# Mutations at an antibody interface with a WLM domain-containing protein

The target is a WLM domain-containing protein from Triticinae; the sequence may be one domain of it.

Target sequence: MEVGDLHKVWEIRALKRKPEEPAARALLNRVAKQVQPIMRRRKWRVKVLSEFSPKNPRLLGLNVNRGVEVKLRLRRDGRDLDFIPYEEVLDTMLHELAHNARGPHDAQFYKLWDELRKTELIL

Starting antibody Fv, VH and VL, each numbered sequentially along its chain: VH: QVQLVQSGAEVKKPGSSVKVSCKAFGGSIIGYAVSWVRQAPGQGLEWMGRIYPAFGRANYAQKFQGRVTLIADKSTNTAYMELSSLRSEDTAVYYCAGGPAYDAPDESDIWGQGTMVTVSS VL: DIQMTQSPSSLSASVGDRVTITCRASQGINDNLAWYQQKPEKAPKSLIYAASNLESGVPSRFSGSGSGTDFTLTISSLQPEDFATYYCQQDYGDLETFGGGTKVEIK

Backbone model:
């Protein structure tokens, strides 16, 4: 049993200046827990899983340096108490995890993202 | 890089429906948020709704709730807008516009060329 | 839905003029406001997002300001290619609304 790699998401950061920070942290923890088996199987790591609030209102997620930081929008833009449905946040996480293996949005990337979605999502 | 190409002009009778397509080339539609905007002749822009093709969630302007349906077909890389119970005031150019939903915070929206829909008795 | 009141509806200006267009939201929208330019028979073009951030490739003579309910688009020195109709758009939450537009015409 690999003790050092049991927790493939090492740190979780919610935005402290937003209301309901404990709910945001709980959402990130739920996502991290659910993707743990996939990350173990594929040997992926995310050093920091964080909430972000990008100025671009359509942006849902970002992967920095192949898992140094994965950023997820958790709240509808401009509505800090209106959390995005879990399944959508999870799907964004799966998209960003696929960047640990594939940088460009090419056919291989979308095939990988689709494989992850079939494993984790009821669509 | 990504281009959105819309279906051709349509002439419709009142009471019918229209379905406008918006096909993506040079990239995958599921990486985008796709908005639909219309413009009646000589009038301003009117937002109809937006869909995230990756998971199929759509949001609609209140004015169009119940008459508009936004659809994405991942297998054909195409987004669709269907507007039902057409009236003469629905005569307009209909645009699709795509903005990246992931990883590209500074990338500008891309717009389709527009589709003229004429509703005449 | 949030109403956007844009003014003026039209204006006449000469090349080199400073042009100011305003937009007011019916409720606070923070900085969730975009500006678009549209030329006749063309699709709109994005100019500014998040009230003040220029889109890539947009000339620096364009600037946006404001937050909350009151927003301004400024063209510091009007050029011949800037004669167009300009729209503000709020994108607060998952719903969007355009302003009525401002037509900038040659004086």
């Amino acid at each position: 049993m690999e003790v050092g790699d049991l927790h493939k998401v090492w740190e979780i950061r919610a935005l402290k200046r937003k209301p309901e920070e404990p709910a945001a942290r709980a959402l990130l923890n739920r996502v991290a827990k659910q993707v743990q088996p996939i990350m173990r199987r594929r040997k992926w790591r995310v050093k920091v899983l964080s909430e972000f609030s990008p100025k671009n209102p359509r942006l849902l997620g970002l992967n920095v340096n192949r898992g140094v930081e994965v950023k997820l929008r958790l709240r509808r833009d401009g509505r800090d108490l209106d959390f995005i449905p879990y399944e959508e946040v999870l799907d964004t996480m799966l998209h960003e995890l696929a960047h640990n293996a594939r940088g460009p949005h090419d056919a291989q990337f979308y095939k990988l993202w689709d494989e992850l979605r079939k494993t984790e999502l009821i669509l | 890089q990504v281009q959105l190409v819309q279906s051709g002009a349509e002439v419709k009778k009142p009471g019918s429906s229209v379905k406008v397509s918006c096909k993506a080339f040079g990239g995958s539609i599921i990486g985008y948020a796709v908005s639909w905007v219309r413009q009646a002749p000589g009038q301003g822009l009117e937002w109809m709704g937006r869909i995230y093709p990756a998971f199929g969630r759509a949001n609609y302007a209140q004015k169009f709730q119940g008459r508009v349906t936004l659809i994405a077909d991942k297998s054909t890389n195409t987004a669709y807008m269907e507007l039902s119970s057409l009236r003469s005031e629905d005569t307009a150019v209909y645009y699709c516009a795509g903005g990246p939903a992931y990883d590209a915070p500074d990338e500008s929206d891309i717009w389709g060329q527009g589709t003229m829909v004429t509703v005449s008795s | 839905d949030i109403q956007m009141t844009q003014s003026p509806s039209s204006l006449s200006a000469s090349v080199g003029d400073r042009v100011t267009i305003t937009c007011r939201a019916s409720q606070g929208i923070n900085d969730n406001l975009a500006w678009y330019q549209q030329k006749p028979e063309k699709a709109p073009k994005s100019l500014i997002y998040a009230a003040s951030n220029l889109e890539s490739g947009v000339p620096s003579r364009f600037s946006g300001s404001g937050s909350g309910t009151d927003f301004t688009l400024t063209i510091s020195s009007l050029q011949p290619e800037d004669f167009a109709t300009y729209y503000c758009q709020q994108d607060y939450g998952d719903l969007e609304t355009f302003g009525g537009g401002t037509k900038v015409e040659i004086k």

The structures and binding effects described here all come from computation; none was measured in an experiment.

## VH loops H1 and H2

The first candidate carries G31E in CDR-H1 of VH. Gly31 has no side chain to offer and makes only slight contact with Tyr110, on a target helix. The predicted effect is positive, and G31E enters the working design. In the model, Glu31 hydrogen-bonds to the target's His95 and Tyr110 and also lies against His105. Nearby, VH Arg50 now rests on the target's Arg58, while VH Asp103 gives up its hydrogen bond to His95. A likely reason for the gain is that an acidic, polar side chain finds partners here where glycine had none.

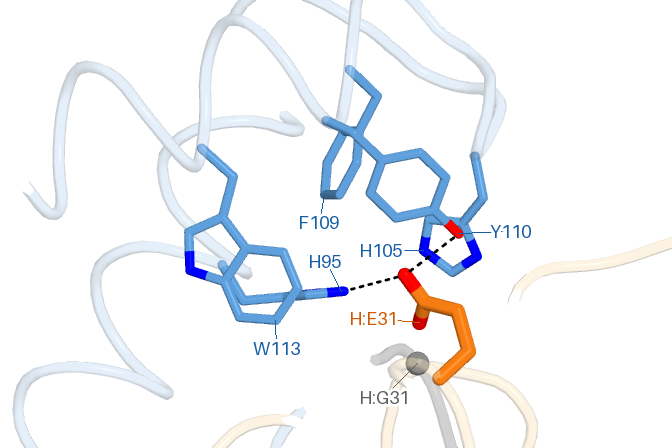
G31E in VH, with the old residue in gray, the new one in orange and the target's His95, His105, Phe109, Tyr110 and Trp113 in blue. Here and below, any dashes link polar atoms that lie close in one sampled model; some don't hold up in repeat predictions, and the text doesn't count them.

The next mutation is Y52V, in CDR-H2 of VH. Tyr52 does two jobs: its side chain hydrogen-bonds to the backbone of the target's Arg58, and it lies against Arg58 and Leu60 in the same loop. The predicted effect is strongly negative, so Tyr52 stays. Val52 keeps no steady contact with the target. VH Phe55 picks up Glu87, Leu121 and Leu123, but Glu31 no longer rests against His95, Arg50 leaves Arg58, and Ala54 leaves Trp113. Valine is smaller and cannot form a side-chain hydrogen bond, which probably accounts for much of the loss.

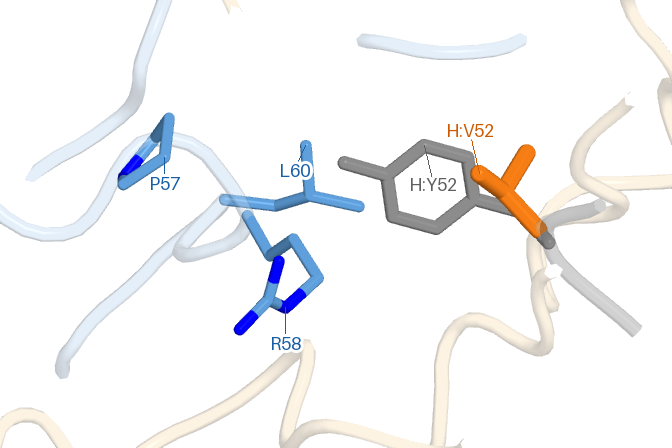
Y52V in VH, with the target's Pro57, Arg58 and Leu60.

## The center of H3 and the L2 side of VL

Y102H changes the center of CDR-H3 in VH. Tyr102 sits among the target's Leu60, Thr92, His95 and Trp113, a mostly nonpolar surface formed by a loop and helices. This candidate is predicted to bind about as well as the working design, which stays unchanged. His102 keeps only the contact with His95, and VH Ala54 loses Trp113. Elsewhere, VL Asn53 gains a hydrogen bond to Lys55 and VL Glu96 a salt bridge with Arg58, although VH Arg50 now sits near Arg58 with the same charge. The new polar contacts may offset the lost packing.

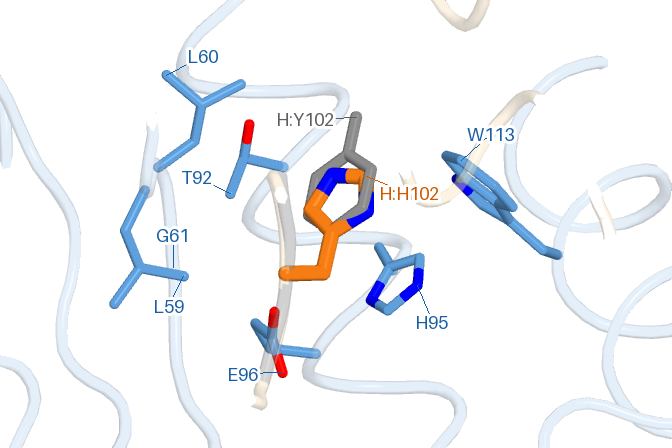
Y102H in VH, with the target's Leu59, Leu60, Gly61, Thr92, His95, Glu96 and Trp113.

A50G moves to CDR-L2 of VL, where Ala50 rests against Lys55 in a target loop. The predicted effect is neutral, and Ala50 is kept. Gly50 retains only slight contact with Lys55. The methyl group that is lost is small, so it probably contributes little.

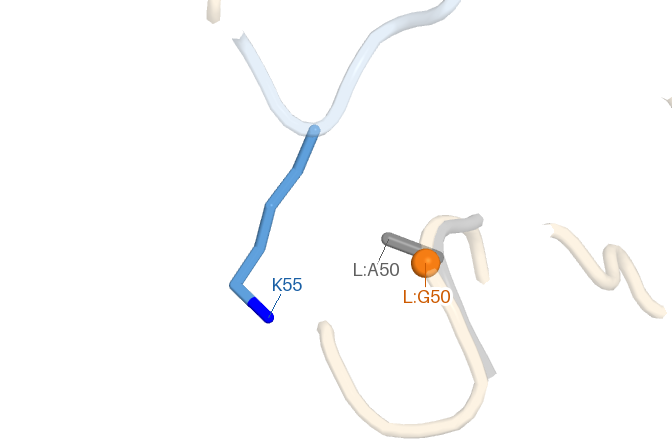
A50G in VL, with the target's Lys55.

One residue earlier, at the framework edge of the same loop, Y49F removes a hydroxyl group from VL. Tyr49 makes slight contact with the target's Lys55. Again there is no meaningful predicted change, and the working design keeps Tyr49. Phe49 touches Lys55 just as lightly, which suggests that the hydroxyl group matters little here.

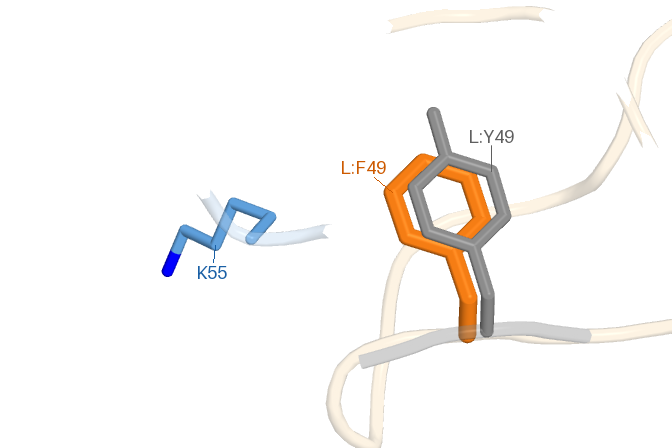
Y49F in VL, with the target's Lys55.

Back in CDR-H3 of VH, Y102F keeps the aromatic ring at position 102 and removes its hydroxyl group. Tyr102 still contacts the target's Leu60, Thr92, His95 and Trp113 in the working design, with no hydrogen bond to any of them. The candidate is a better predicted binder, and Phe102 is carried forward. Its contacts are the same four residues, so the contacts alone do not show where the gain comes from. One plausible reason is that the ring suits these mostly nonpolar surroundings better without a polar group that has no partner on the target.

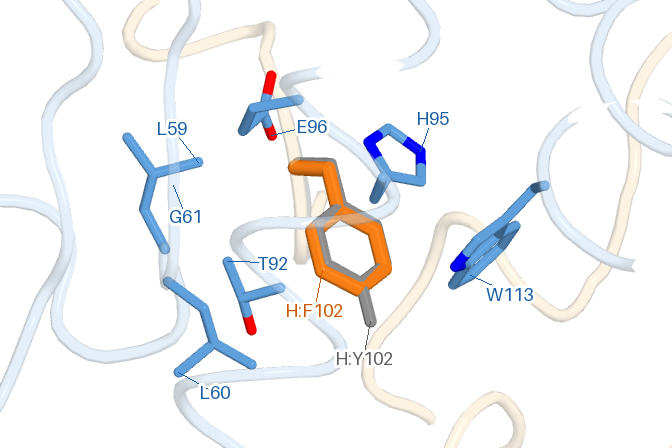
Y102F in VH, with the target's Leu59, Leu60, Gly61, Thr92, His95, Glu96 and Trp113.

N53S trades one small polar residue for a smaller one in CDR-L2 of VL. Asn53 touches the target's Lys55 only lightly. The predicted effect is neutral, and Asn53 remains. Ser53 does form a hydrogen bond to Lys55, but this single polar contact appears to add little overall.

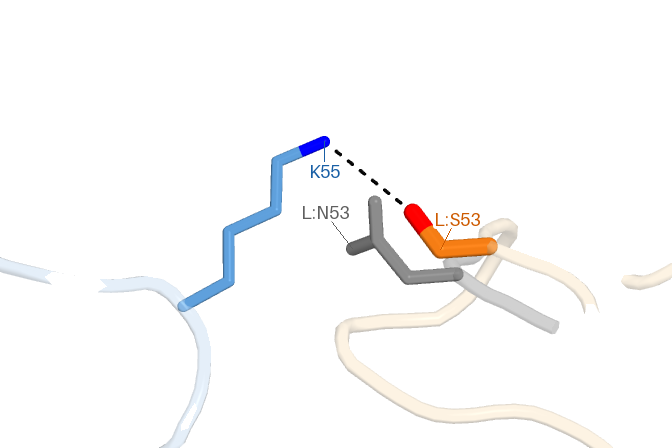
N53S in VL, with the target's Lys55.

## H3 and its neighbors in H1 and H2

A101I enlarges the residue just before Phe102 in VH. Ala101 pairs with the target's Leu60 through a hydrogen bond between the two backbones. The candidate is predicted to be on a par with the working design, so Ala101 stays. Ile101 keeps the backbone bond and adds side-chain contact with Arg58 and Leu60. In exchange, Glu31 loses a hydrogen bond to His105, and both Ala33 and Arg50 lose their contact with Arg58. The larger side chain probably gains packing at its neighbors' expense.

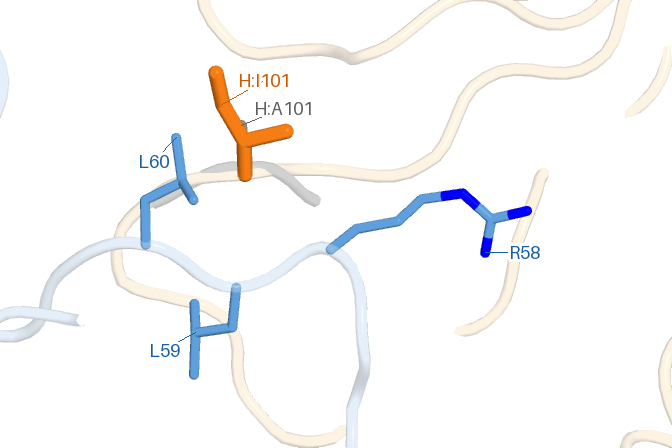
A101I in VH, with the target's Arg58, Leu59 and Leu60.

With A54I, the bulk goes into CDR-H2 of VH. Ala54 rests against the target's Trp113, and its backbone hydrogen-bonds to Arg117; both target residues are helical. This is a poorer predicted binder, and Ala54 is retained. Ile54 still meets Trp113, but the backbone bond to Arg117 is gone, as is Glu31's hydrogen bond to His105. The likely problem is size: the larger side chain seems hard to fit without disturbing these bonds.

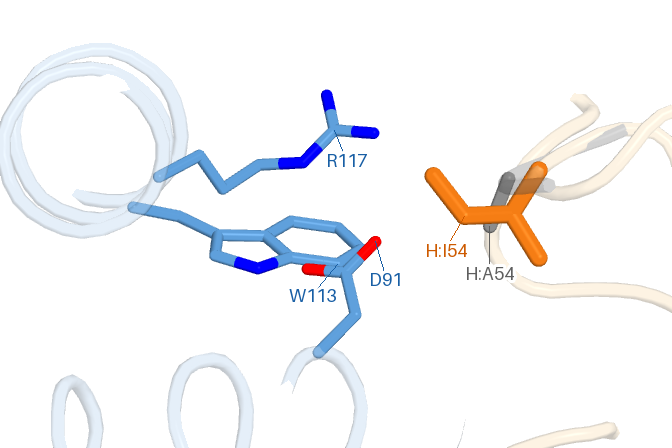
A54I in VH, with the target's Asp91, Trp113 and Arg117.

F102M returns to the center of CDR-H3, replacing the aromatic ring with a flexible, nonpolar chain. Phe102 contacts the target's Leu60, Thr92, His95 and Trp113. The predicted effect is strongly negative, and Phe102 stays. Met102 holds on to Thr92, His95 and Trp113 but loses Leu60, and Arg50 again leaves Arg58. Since Tyr, His and Phe all fare better here than Met, the aromatic ring itself probably matters, beyond being nonpolar.

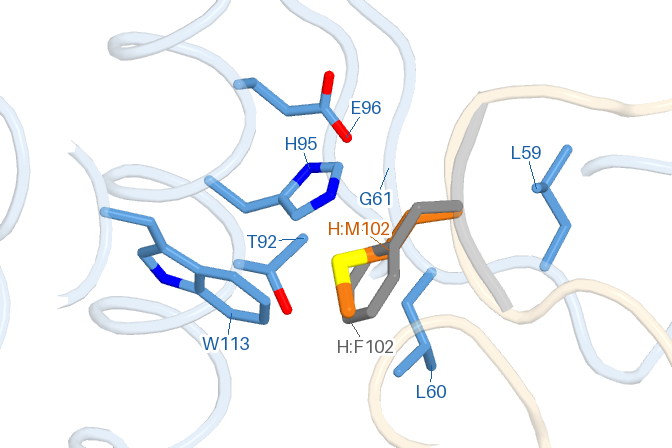
F102M in VH, with the target's Leu59, Leu60, Gly61, Thr92, His95, Glu96 and Trp113.

P100T alters the start of the same VH loop. Pro100 makes only slight contact with the target's Asn56, Arg58 and Leu59. The predicted effect is neutral, and Pro100 is kept. Thr100 touches the same three residues just as lightly, in keeping with the unchanged prediction.

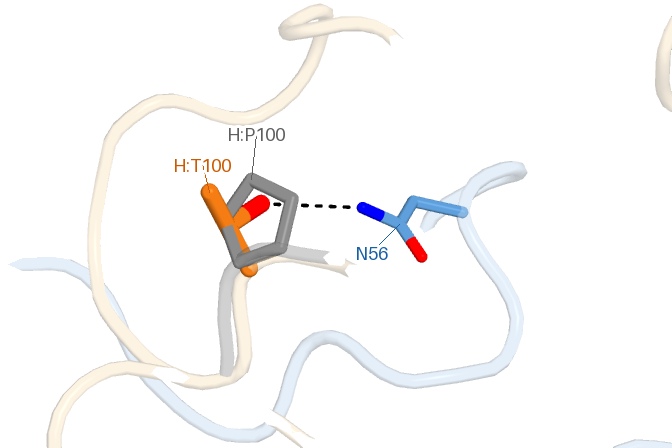
P100T in VH, with the target's Asn56.

A33R places a long, positively charged side chain in CDR-H1 of VH. Ala33 is a small residue resting against the target's Arg58. The candidate is a far poorer predicted binder, and the working design keeps Ala33. Arg33 still touches Arg58, but now the two carry the same charge. Contacts also disappear at Arg50 in VH and at Ala50 and Asp91 in VL, which had met Arg58, Lys55 and Pro57. Charge repulsion and excess size are both likely causes.

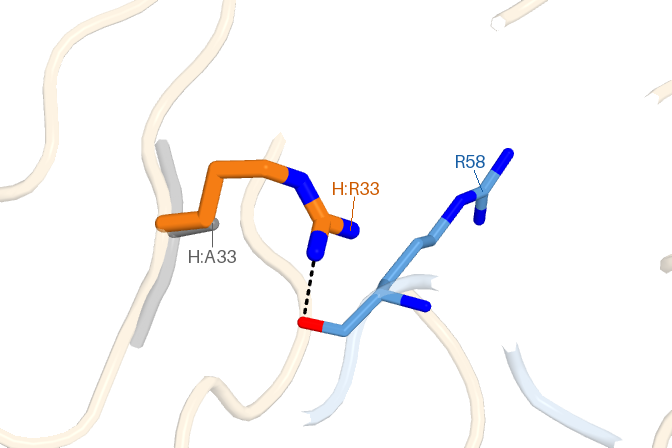
A33R in VH, with the target's Arg58.

## The L2 edge and the start of H3

N53Y puts a large aromatic residue in CDR-L2 of VL, where Asn53 lightly touches the target's Lys55. The prediction is essentially unchanged, and Asn53 stays. Tyr53 lies more fully against Lys55, yet the added contact brings no predicted benefit, perhaps because this position meets only one target residue.

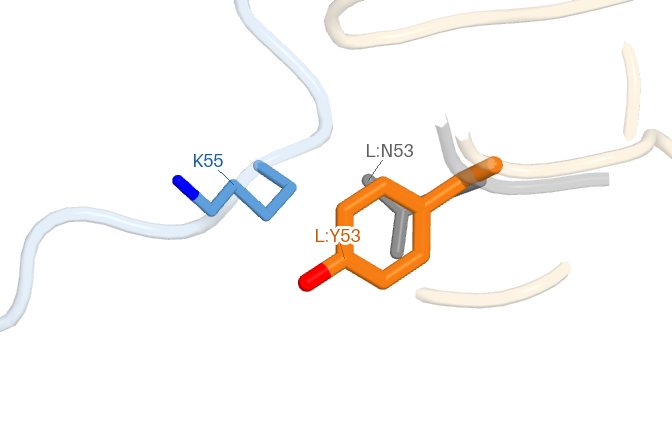
N53Y in VL, with the target's Lys55.

P100R revisits the start of CDR-H3 in VH, this time with a long, charged side chain. Pro100 has the same slight contacts with the target's Asn56, Arg58 and Leu59 as before. The predicted effect is positive, and Arg100 joins the working design. It still touches those three residues only lightly and adds a slight contact with His105. These contacts do not explain the gain.

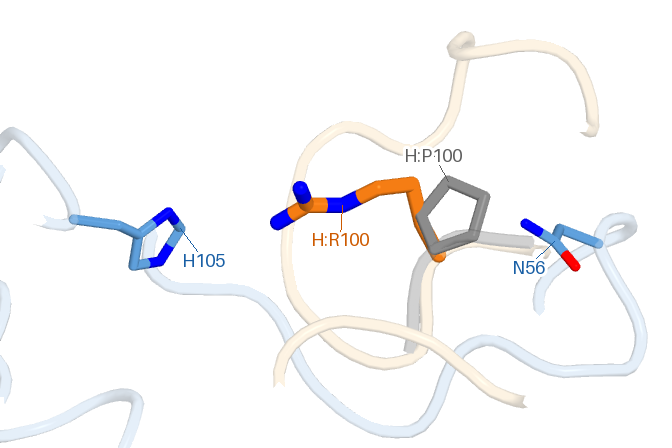
P100R in VH, with the target's Asn56 and His105.

The best design overall carries G31E + Y102F + P100R, all in VH. It is a far better predicted binder than the starting Fv, and its modelled interface is confident.

Final design, VH and VL: VH: QVQLVQSGAEVKKPGSSVKVSCKAFGGSIIEYAVSWVRQAPGQGLEWMGRIYPAFGRANYAQKFQGRVTLIADKSTNTAYMELSSLRSEDTAVYYCAGGRAFDAPDESDIWGQGTMVTVSS VL: DIQMTQSPSSLSASVGDRVTITCRASQGINDNLAWYQQKPEKAPKSLIYAASNLESGVPSRFSGSGSGTDFTLTISSLQPEDFATYYCQQDYGDLETFGGGTKVEIK

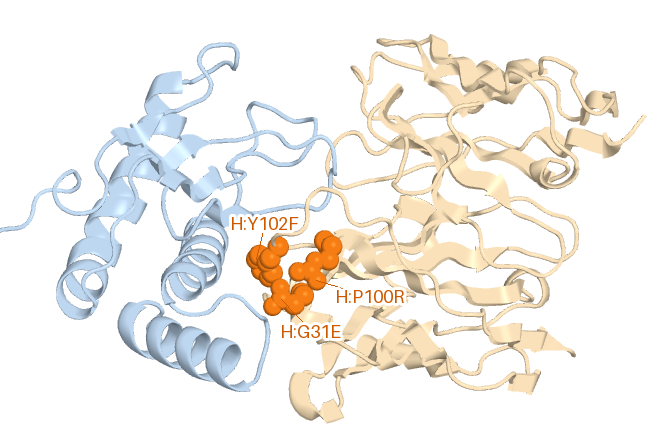
The whole final complex, with the target in pale blue, the binder in pale orange and the side chains that differ from the start as orange spheres.

## What this target wants from a binder

The predictions favor a binder that relies mainly on VH. At the center, position 102 needs an aromatic side chain beside the target's Leu60, Thr92, His95 and Trp113: Phe is preferred, Tyr and His are tolerated, and Met is to be avoided. Position 52 favors Tyr, which can both pack and hydrogen-bond at Arg58; Val does neither.

Position 31 favors Glu over Gly, close to His95, His105 and Tyr110. Small residues suit positions 33 and 54: Arg at 33 crowds Arg58 with like charge, and Ile at 54 costs the backbone bond to Arg117. At position 101, Ile gains nothing over Ala.

Position 100 favors Arg over Pro, while Thr is neutral. The reason remains open, and the result at position 33 warns against adding positive charge near Arg58 as a general rule.

In VL, the tested changes at positions 49, 50 and 53 around Lys55 make little predicted difference, so this edge looks tolerant. Other contacts in the final model were never tested by mutation, including the salt bridges from VH Arg57 to Glu88, VH Asp109 to Arg58 and VL Asp94 to Arg76. Their opposite charges make sense, and keeping them is the cautious choice.